The target is the crossover junction endodeoxyribonuclease RuvC from Chloroflexota.

Target sequence: MMILGVDPGTIKMGYSLLEIQEGRMSLEDYGTVFLPAKMNIDMRLYQMHSHIMNMINIFRPECVCVEEPFLGSGSKQFVKSTLAIGQAQGAVLIAAASAKIPVSRYTPSKIKSSVVGYGNASKEAVQDVVFNLFGIKDSPSDDATDAIAIAVCHALSSRAQETIENRIIN

Starting minibinder sequence: MRRLRLSPEAREWLERNPYPKGGPHKLREINAFVAELLALIDDPEGQRRVSQAVISLMERKGGSVTLEDVVAAVEALQ

This is the structural model for those sequences.
Amino acid sequence: MMILGVDPGTIKMGYSLLEIQEGRMSLEDYGTVFLPAKMNIDMRLYQMHSHIMNMINIFRPECVCVEEPFLGSGSKQFVKSTLAIGQAQGAVLIAAASAKIPVSRYTPSKIKSSVVGYGNASKEAVQDVVFNLFGIKDSPSDDATDAIAIAVCHALSSRAQETIENRIIN
Amino acid sequence: MRRLRLSPEAREWLERNPYPKGGPHKLREINAFVAELLALIDDPEGQRRVSQAVISLMERKGGSVTLEDVVAAVEALQ
């Protein structure tokens, strides 16, 4: 089972390609795609969509995983950031739908609780677990690390669901 | 179509290629190389054309893309 985790922004996108085989997780690849910052937003979203389509065609993931947007009562700048992230996520959703690949969405607290064990964990705590879990030493970007955490959350959530289904008494 | 003009710094980066020769390269190696190149391009249309050339290359060659392929694709814009 191959999972594509995505942490999309309008200038850069974190991604992870996580393989699960016989209950073992392995990272096939991860990193950050940078979009030309001086292009208009419509062209940046189009190129992001093209990058996702290329990843889908190369790696044939069974699921695309993204973070669910957090709707906080923040400043005007926070609202603009949330809308821009929502636009970037839309490009990912369209790419997954066009390839007929299901999308799973996870809240920030669900991702943190799955990876670290509690929902209000710091970003550093999540990073430490991810780095130790896969032996990562090259200090990947925050976007890449977040994309890995999203994929791990999905992997752990699907294992739990399979266990429940296998134990159902009819 | 107007020829892409690269600064001396961008041209040096394109020629240096910090990764082992041959392939296939990891996607993160391709993306890291391209990210540094884009940061060295001041012209917005130049950034767009380089980024699009890499996207099109990946579409054609998929997982067999090498950094040498990326360099050749960018050089073809000059």
């Amino acid at each position: 089972m191959m999972i594509l985790g995505v942490d999309p922004g309008t200038i850069k996108m974190g991604y992870s390609l996580l393989e699960i085989q016989e209950g073992r997780m392995s990272l096939e690849d991860y990193g950050t795609v940078f979009l030309p910052a001086k292009m208009n937003i419509d062209m940046r979203l189009y190129q992001m969509h093209s990058h996702i389509m290329n990843m889908i065609n190369i790696f044939r993931p069974e699921c695309v995983c993204v973070e669910e947007p957090f709707l906080g009562s923040g400043s005007k700048q926070f609202v603009k950031s949330t809308l821009a992230i929502g636009q970037a996520q839309g490009a990912v959703l369209i790419a997954a739908a066009s390839a007929k690949i299901p999308v799973s969405r996870y809240t920030p607290s669900k991702i943190k609780s799955s990876v670290v064990g509690y929902g209000n964990a710091s970003k550093e705590a999540v990073q430490d677990v991810v780095f130790n879990l896969f032996g990562i030493k090259d200090s990947p970007s925050d976007d890449a690390t977040d994309a890995i955490a999203i994929a791990v959350c999905h992997a752990l959530s699907s294992r739990a669901q399979e266990t429940i289904e296998n134990r159902i008494i009819n | 179509m107007r020829r892409l003009r690269l600064s001396p710094e961008a041209r040096e980066w394109l020629e240096r290629n910090p990764y082992p020769k041959g392939g296939p390269h990891k996607l993160r190696e391709i993306n890291a190389f391209v990210a540094e190149l884009l940061a060295l391009i001041d012209d917005p249309e130049g950034q767009r054309r380089v980024s699009q050339a890499v996207i099109s290359l990946m579409e054609r060659k998929g997982g067999s893309v090498t950094l040498e392929d990326v360099v050749a694709a960018v050089e073809a814009l000059q």

Every structure and binding outcome here is a computed prediction rather than a measurement.

The first variant makes the change E59M in the binder's third helix, where Glu59 grazes target Asn54. The interface is predicted to become neither stronger nor weaker, so the starting design remains the running best. Met59 only brushes target Ser50 and Asn54, probably too lightly for its hydrophobic side chain to matter.

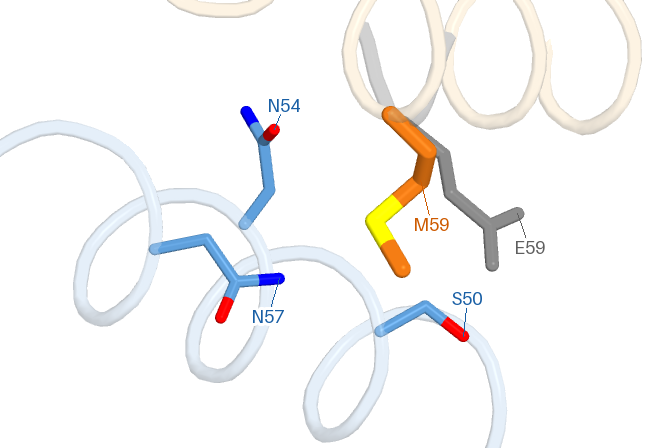
E59M beside target Ser50, Asn54 and Asn57, with the old side chain gray, the new one orange and target residues blue. Here and below, any dashes link polar atoms that lie close in one sampled model; some don't hold up in repeat predictions, and the text doesn't count them.

The next variant combines S51H and E59D in the same helix. Binder Ser51 rests against target Pro36 and hydrogen-bonds to target Gln47, while Glu59 lies at the margin. Predicted binding is far worse than that of the running best, and the pair is dropped. No reliable bound arrangement emerges. Histidine may be too bulky for the serine's niche, though the two changes cannot be separated.

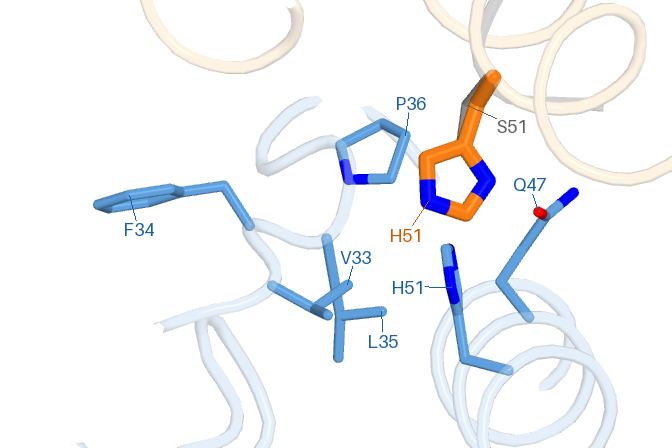
S51H among target residues including Phe34, Leu35, Pro36 and Gln47.

L27E alters the binder's second helix, where Leu27 nestles against target Tyr15 and Met55 and its backbone hydrogen-bonds to target Asp29. This change is predicted to weaken affinity greatly and is rejected. The model cannot place the variant with confidence, plausibly because a carboxylate is costly to bury in a hydrophobic patch beside an aspartate.

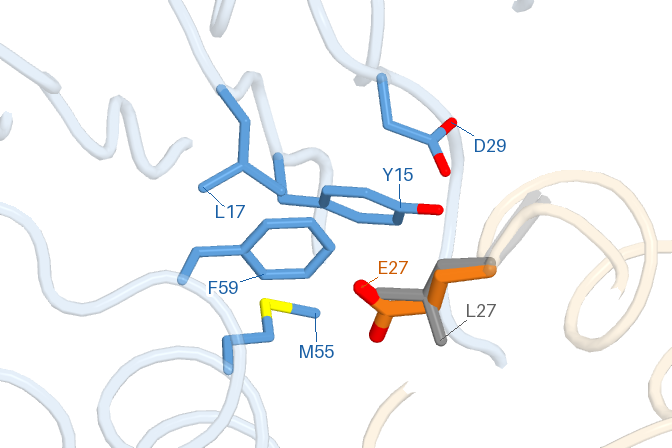
L27E laid onto the earlier design's pose, near target Tyr15, Asp29 and Met55.

R48Y and E59A come together in the third helix, where binder Arg48 leans on target Met39 and Glu59 skims target Asn54. Predicted binding is improved, and this variant becomes the running best. Tyr48 contacts target Met39, Met43 and Gln47, and its backbone hydrogen-bonds to that glutamine. Binder Gln52 also bonds to target Gln47, and binder Gln47 to the backbone of target Ala37. An aromatic ring likely suits the methionines better than a charged group does, but Ala59, although still peripheral, may contribute.

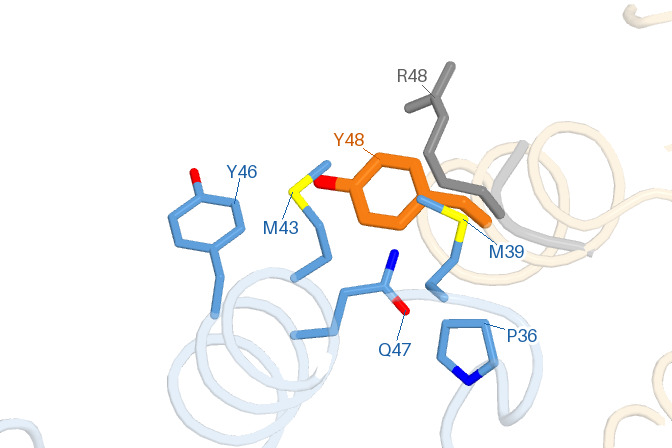
R48Y near target Met39, Met43, Tyr46 and Gln47.

Q78E changes the binder's C-terminal residue, which has no lasting contact with the target. Predicted binding stays about where it was, and the change is not kept. Glu78 is equally uninvolved, so its charge presumably has little to act on.

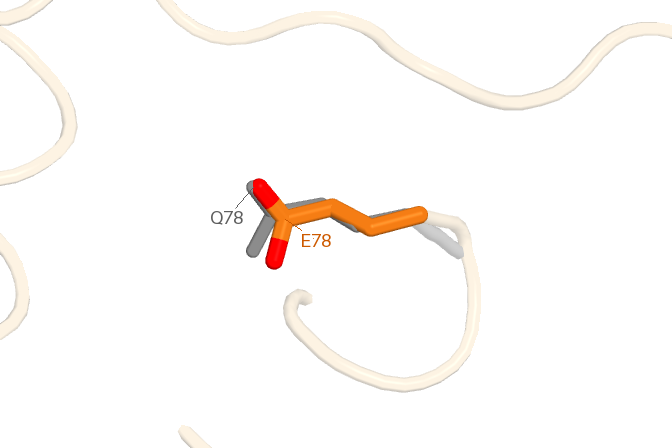
Q78E, with no target residue close enough to draw.

The pair L27I and I55L swaps two binder residues for their isomers. Leu27 sits against target Tyr15 and Met55, while Ile55 lies across target Gln47, Ser50 and His51, with a backbone hydrogen bond to target Asn54. The modelled interface becomes much weaker, and both changes are discarded. Each new residue keeps the old partners, and Ile27 even reaches target Phe59. However, binder Asn31 loses its hydrogen bond to target Tyr15, and binder Gln47 loses its bonds to the backbone of target Ala37 and Lys38. Altered branching at either site may shift how the helices sit.

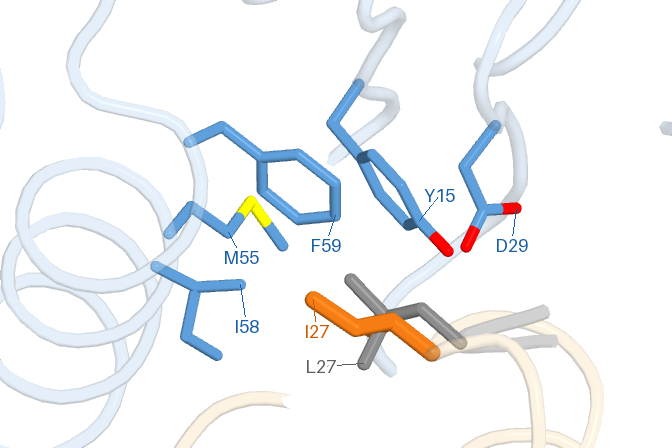
L27I near target Tyr15, Asp29, Met55 and Phe59.

A35G removes a methyl group from the second helix, where binder Ala35 presses against target Phe34. Predicted binding is better than that of the running best, so Gly35 is carried forward with Tyr48 and Ala59. The glycine hardly meets the phenylalanine, but binder Leu38 now does, and binder Asn31 gains contact with target Val33. Glycine usually destabilizes a helix, yet here the room it leaves may let its neighbours settle against the target strand.

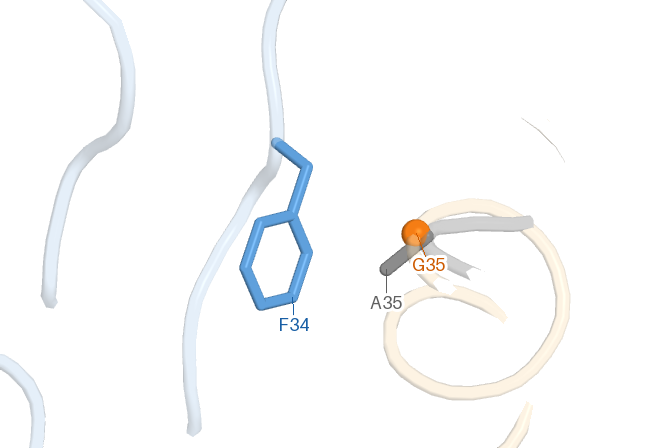
A35G beside target Phe34.

N31H and I55F enlarge two binder side chains. Asn31 hydrogen-bonds to target Tyr15 and touches target Val33, while Ile55 spans target Gln47, Ser50, His51 and Asn54. The pair is predicted to weaken affinity sharply and is set aside. His31 retains both neighbours but not the hydrogen bond. Phe55 keeps only target Ser50 and His51, and binder Tyr48 loses its backbone bond to target Gln47. Either ring could be too large for a closely fitted site.

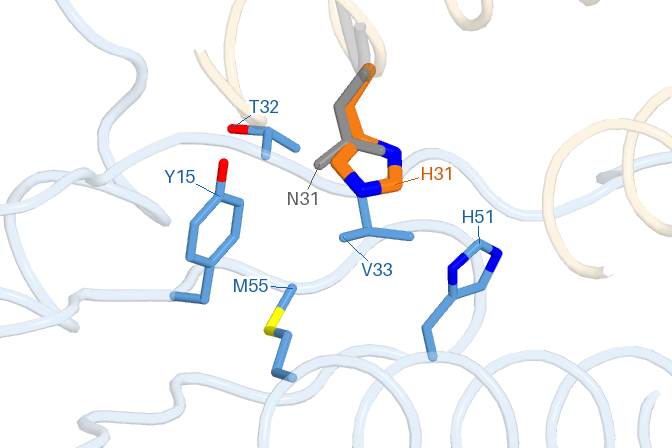
N31H near target Tyr15, Thr32, Val33 and Met55.

R5K affects a binder loop where Arg5 does not consistently reach the target. Predicted binding is preserved, and the running best stands. Lys5 keeps the charge and also stays clear of the interface. The salt bridge from binder Lys26 to target Glu28 disappears, for no evident reason.

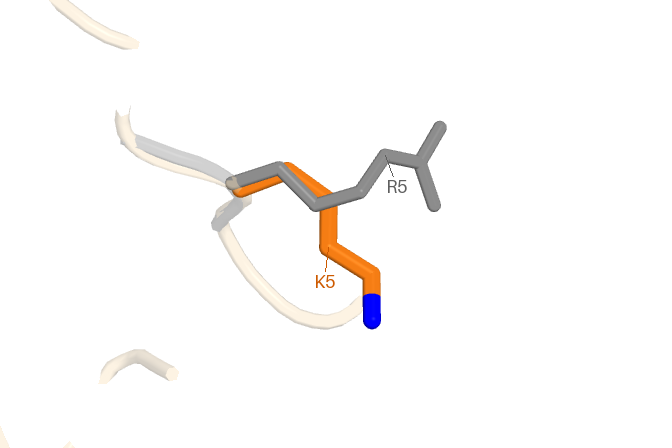
R5K, with no target residue within drawing range.

Another variant joins E45S and Q52M in the third helix. Binder Glu45 grazes target Met39, and binder Gln52 hydrogen-bonds to target Gln47. Here predicted binding gets worse, and neither change is retained. Ser45 remains marginal, while Met52 lies against target Tyr46 and Gln47 without the hydrogen bond. Binder Leu38 also leaves target Phe34. The added nonpolar contact may not repay these losses, although Ser45 could share responsibility.

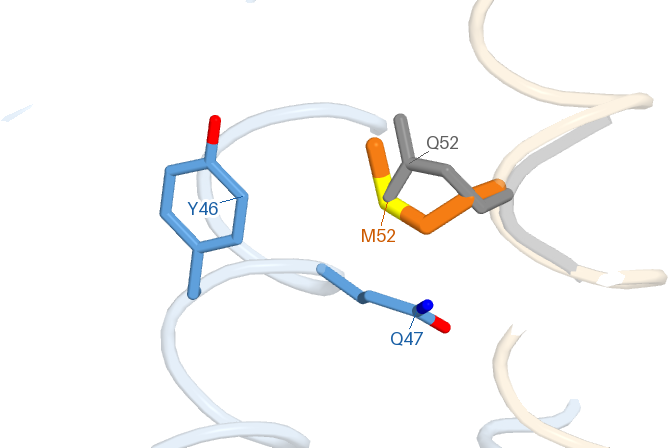
Q52M beside target Tyr46 and Gln47.

G63R puts a long, charged side chain in a binder loop where Gly63 just brushes target Ile58. The interface is expected to be about as strong as before, so the running best is unchanged. Arg63 forms a salt bridge with target Glu28 and touches target Ile58 and Phe59, while binder Arg28 loses some contact with target Asp29. The cost of desolvating and immobilizing an arginine may cancel the gain.

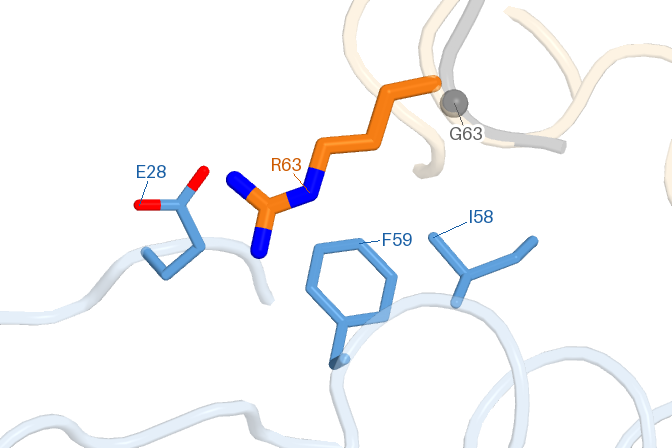
G63R near target Glu28, Ile58 and Phe59.

L27T returns to the binder leucine that lies against target Tyr15 and Met55. Computed binding is worse than that of the running best, and the leucine stays. Thr27 holds on to target Tyr15 and the backbone bond to target Asp29, but no longer reaches Met55. Also lost are the salt bridge from binder Lys26 to target Glu28 and the hydrogen bond from binder Asn31 to target Tyr15. Together with the glutamate and isoleucine variants, this suggests that the site favors leucine's hydrophobicity and perhaps its exact shape.

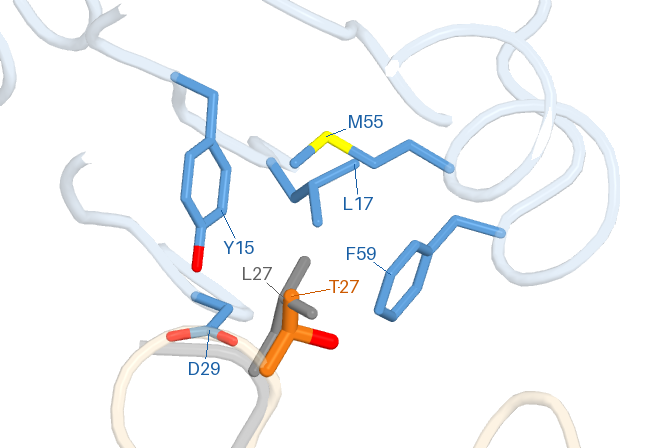
L27T near target Tyr15, Leu17, Asp29 and Met55.

W13A trims Trp13, a residue in the binder's first helix with no persistent target contact. The change leaves predicted affinity essentially as it is and is not adopted. Ala13 likewise lies outside the interface, though this result says little about whether the fold needs the tryptophan.

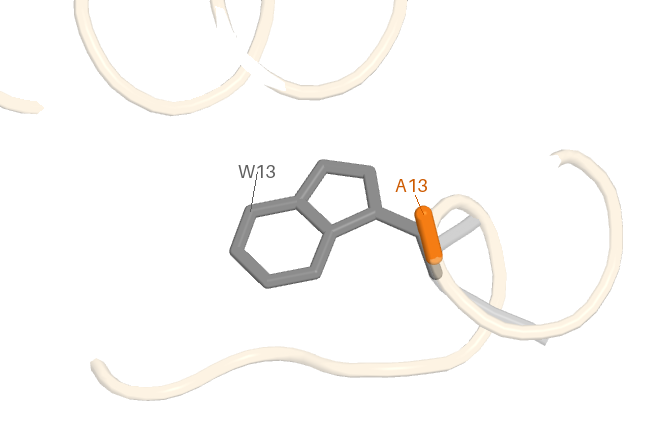
W13A, with no target residue near enough to show.

G63R is now paired with V65A in the same binder loop. Gly63 skims target Ile58, and Val65 makes no regular contact. Modelled binding is preserved, and the running best is retained. Arg63 again pairs with target Glu28 and meets target Ile58 and Phe59, while binder Lys26 loses contact with target Asp29. Ala65 stays off the target and appears to add nothing to G63R alone.

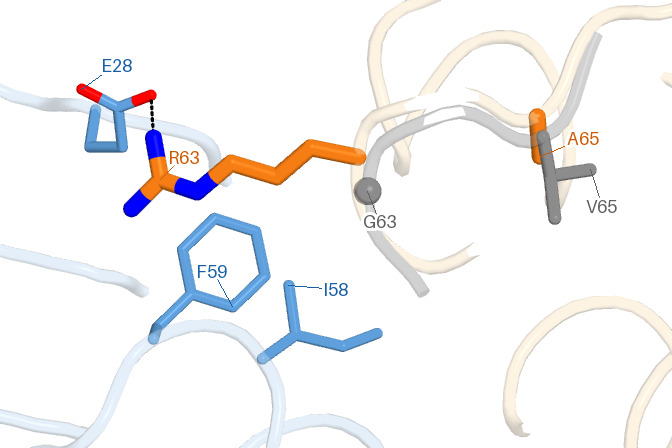
G63R and V65A, with target Glu28, Ile58 and Phe59.

P44G and S51L both fall in the third helix. Binder Pro44 rests against target Lys38, and Ser51 touches target Pro36 while hydrogen-bonding to target Gln47. With this pair, predicted binding gets worse, and the variant is dropped. Gly44 only brushes target Pro36, Lys38 and Met39. Leu51 contacts target Leu35 and Gln47 but gives up Pro36 and the hydrogen bond, while binder Met58 gains contact with target Asn54. Losing proline's rigidity or serine's compact polar fit could explain the decline.

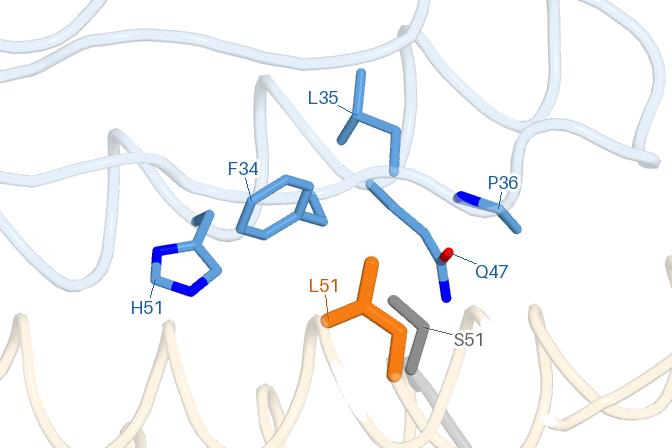
S51L among target Phe34, Leu35, Pro36, Gln47 and His51.

The best design overall carries A35G, R48Y and E59A and is predicted to bind better than the starting design.

Final sequence: MRRLRLSPEAREWLERNPYPKGGPHKLREINAFVGELLALIDDPEGQYRVSQAVISLMARKGGSVTLEDVVAAVEALQ

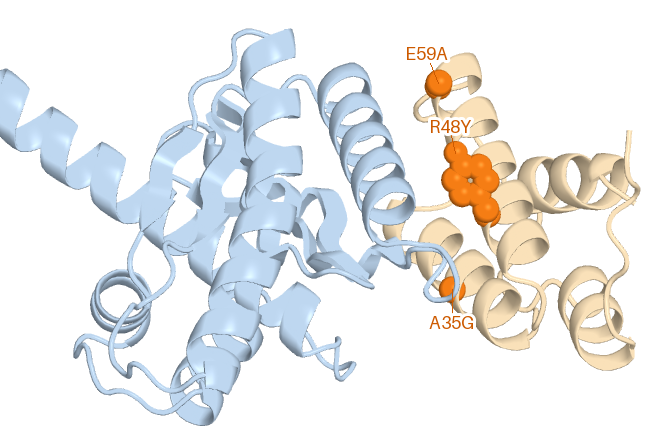
The final complex, with the target pale blue, the binder pale orange and side chains that differ from the start as orange spheres.

For this target, the predictions favor a binder that engages through its second and third helices. In the second, they favor Leu27 against target Tyr15 and Met55, flanked by Lys26 and Arg28, which pair with target Glu28 and Asp29. Binder Asn31 supplies a hydrogen bond to target Tyr15, and glycine at position 35 appears to let binder Leu38 reach target Phe34.

In the third helix, the favored design sets aromatic Tyr48 against target Met39 and Met43, with small, polar Ser51 and the amide of Gln52 bonding to target Gln47. Binder Pro44 and Gln47 hold the target loop around Lys38, and binder Ile55 fits the target helix around Ser50 and His51.

The predictions argue against charged or small polar residues at binder position 27. They also discourage larger side chains at 31 and 51, replacing Ile55, and giving up Pro44 or Gln52, although that evidence comes entirely from paired changes. Changes away from the interface, and an extra salt bridge at its rim, bring no clear predicted benefit.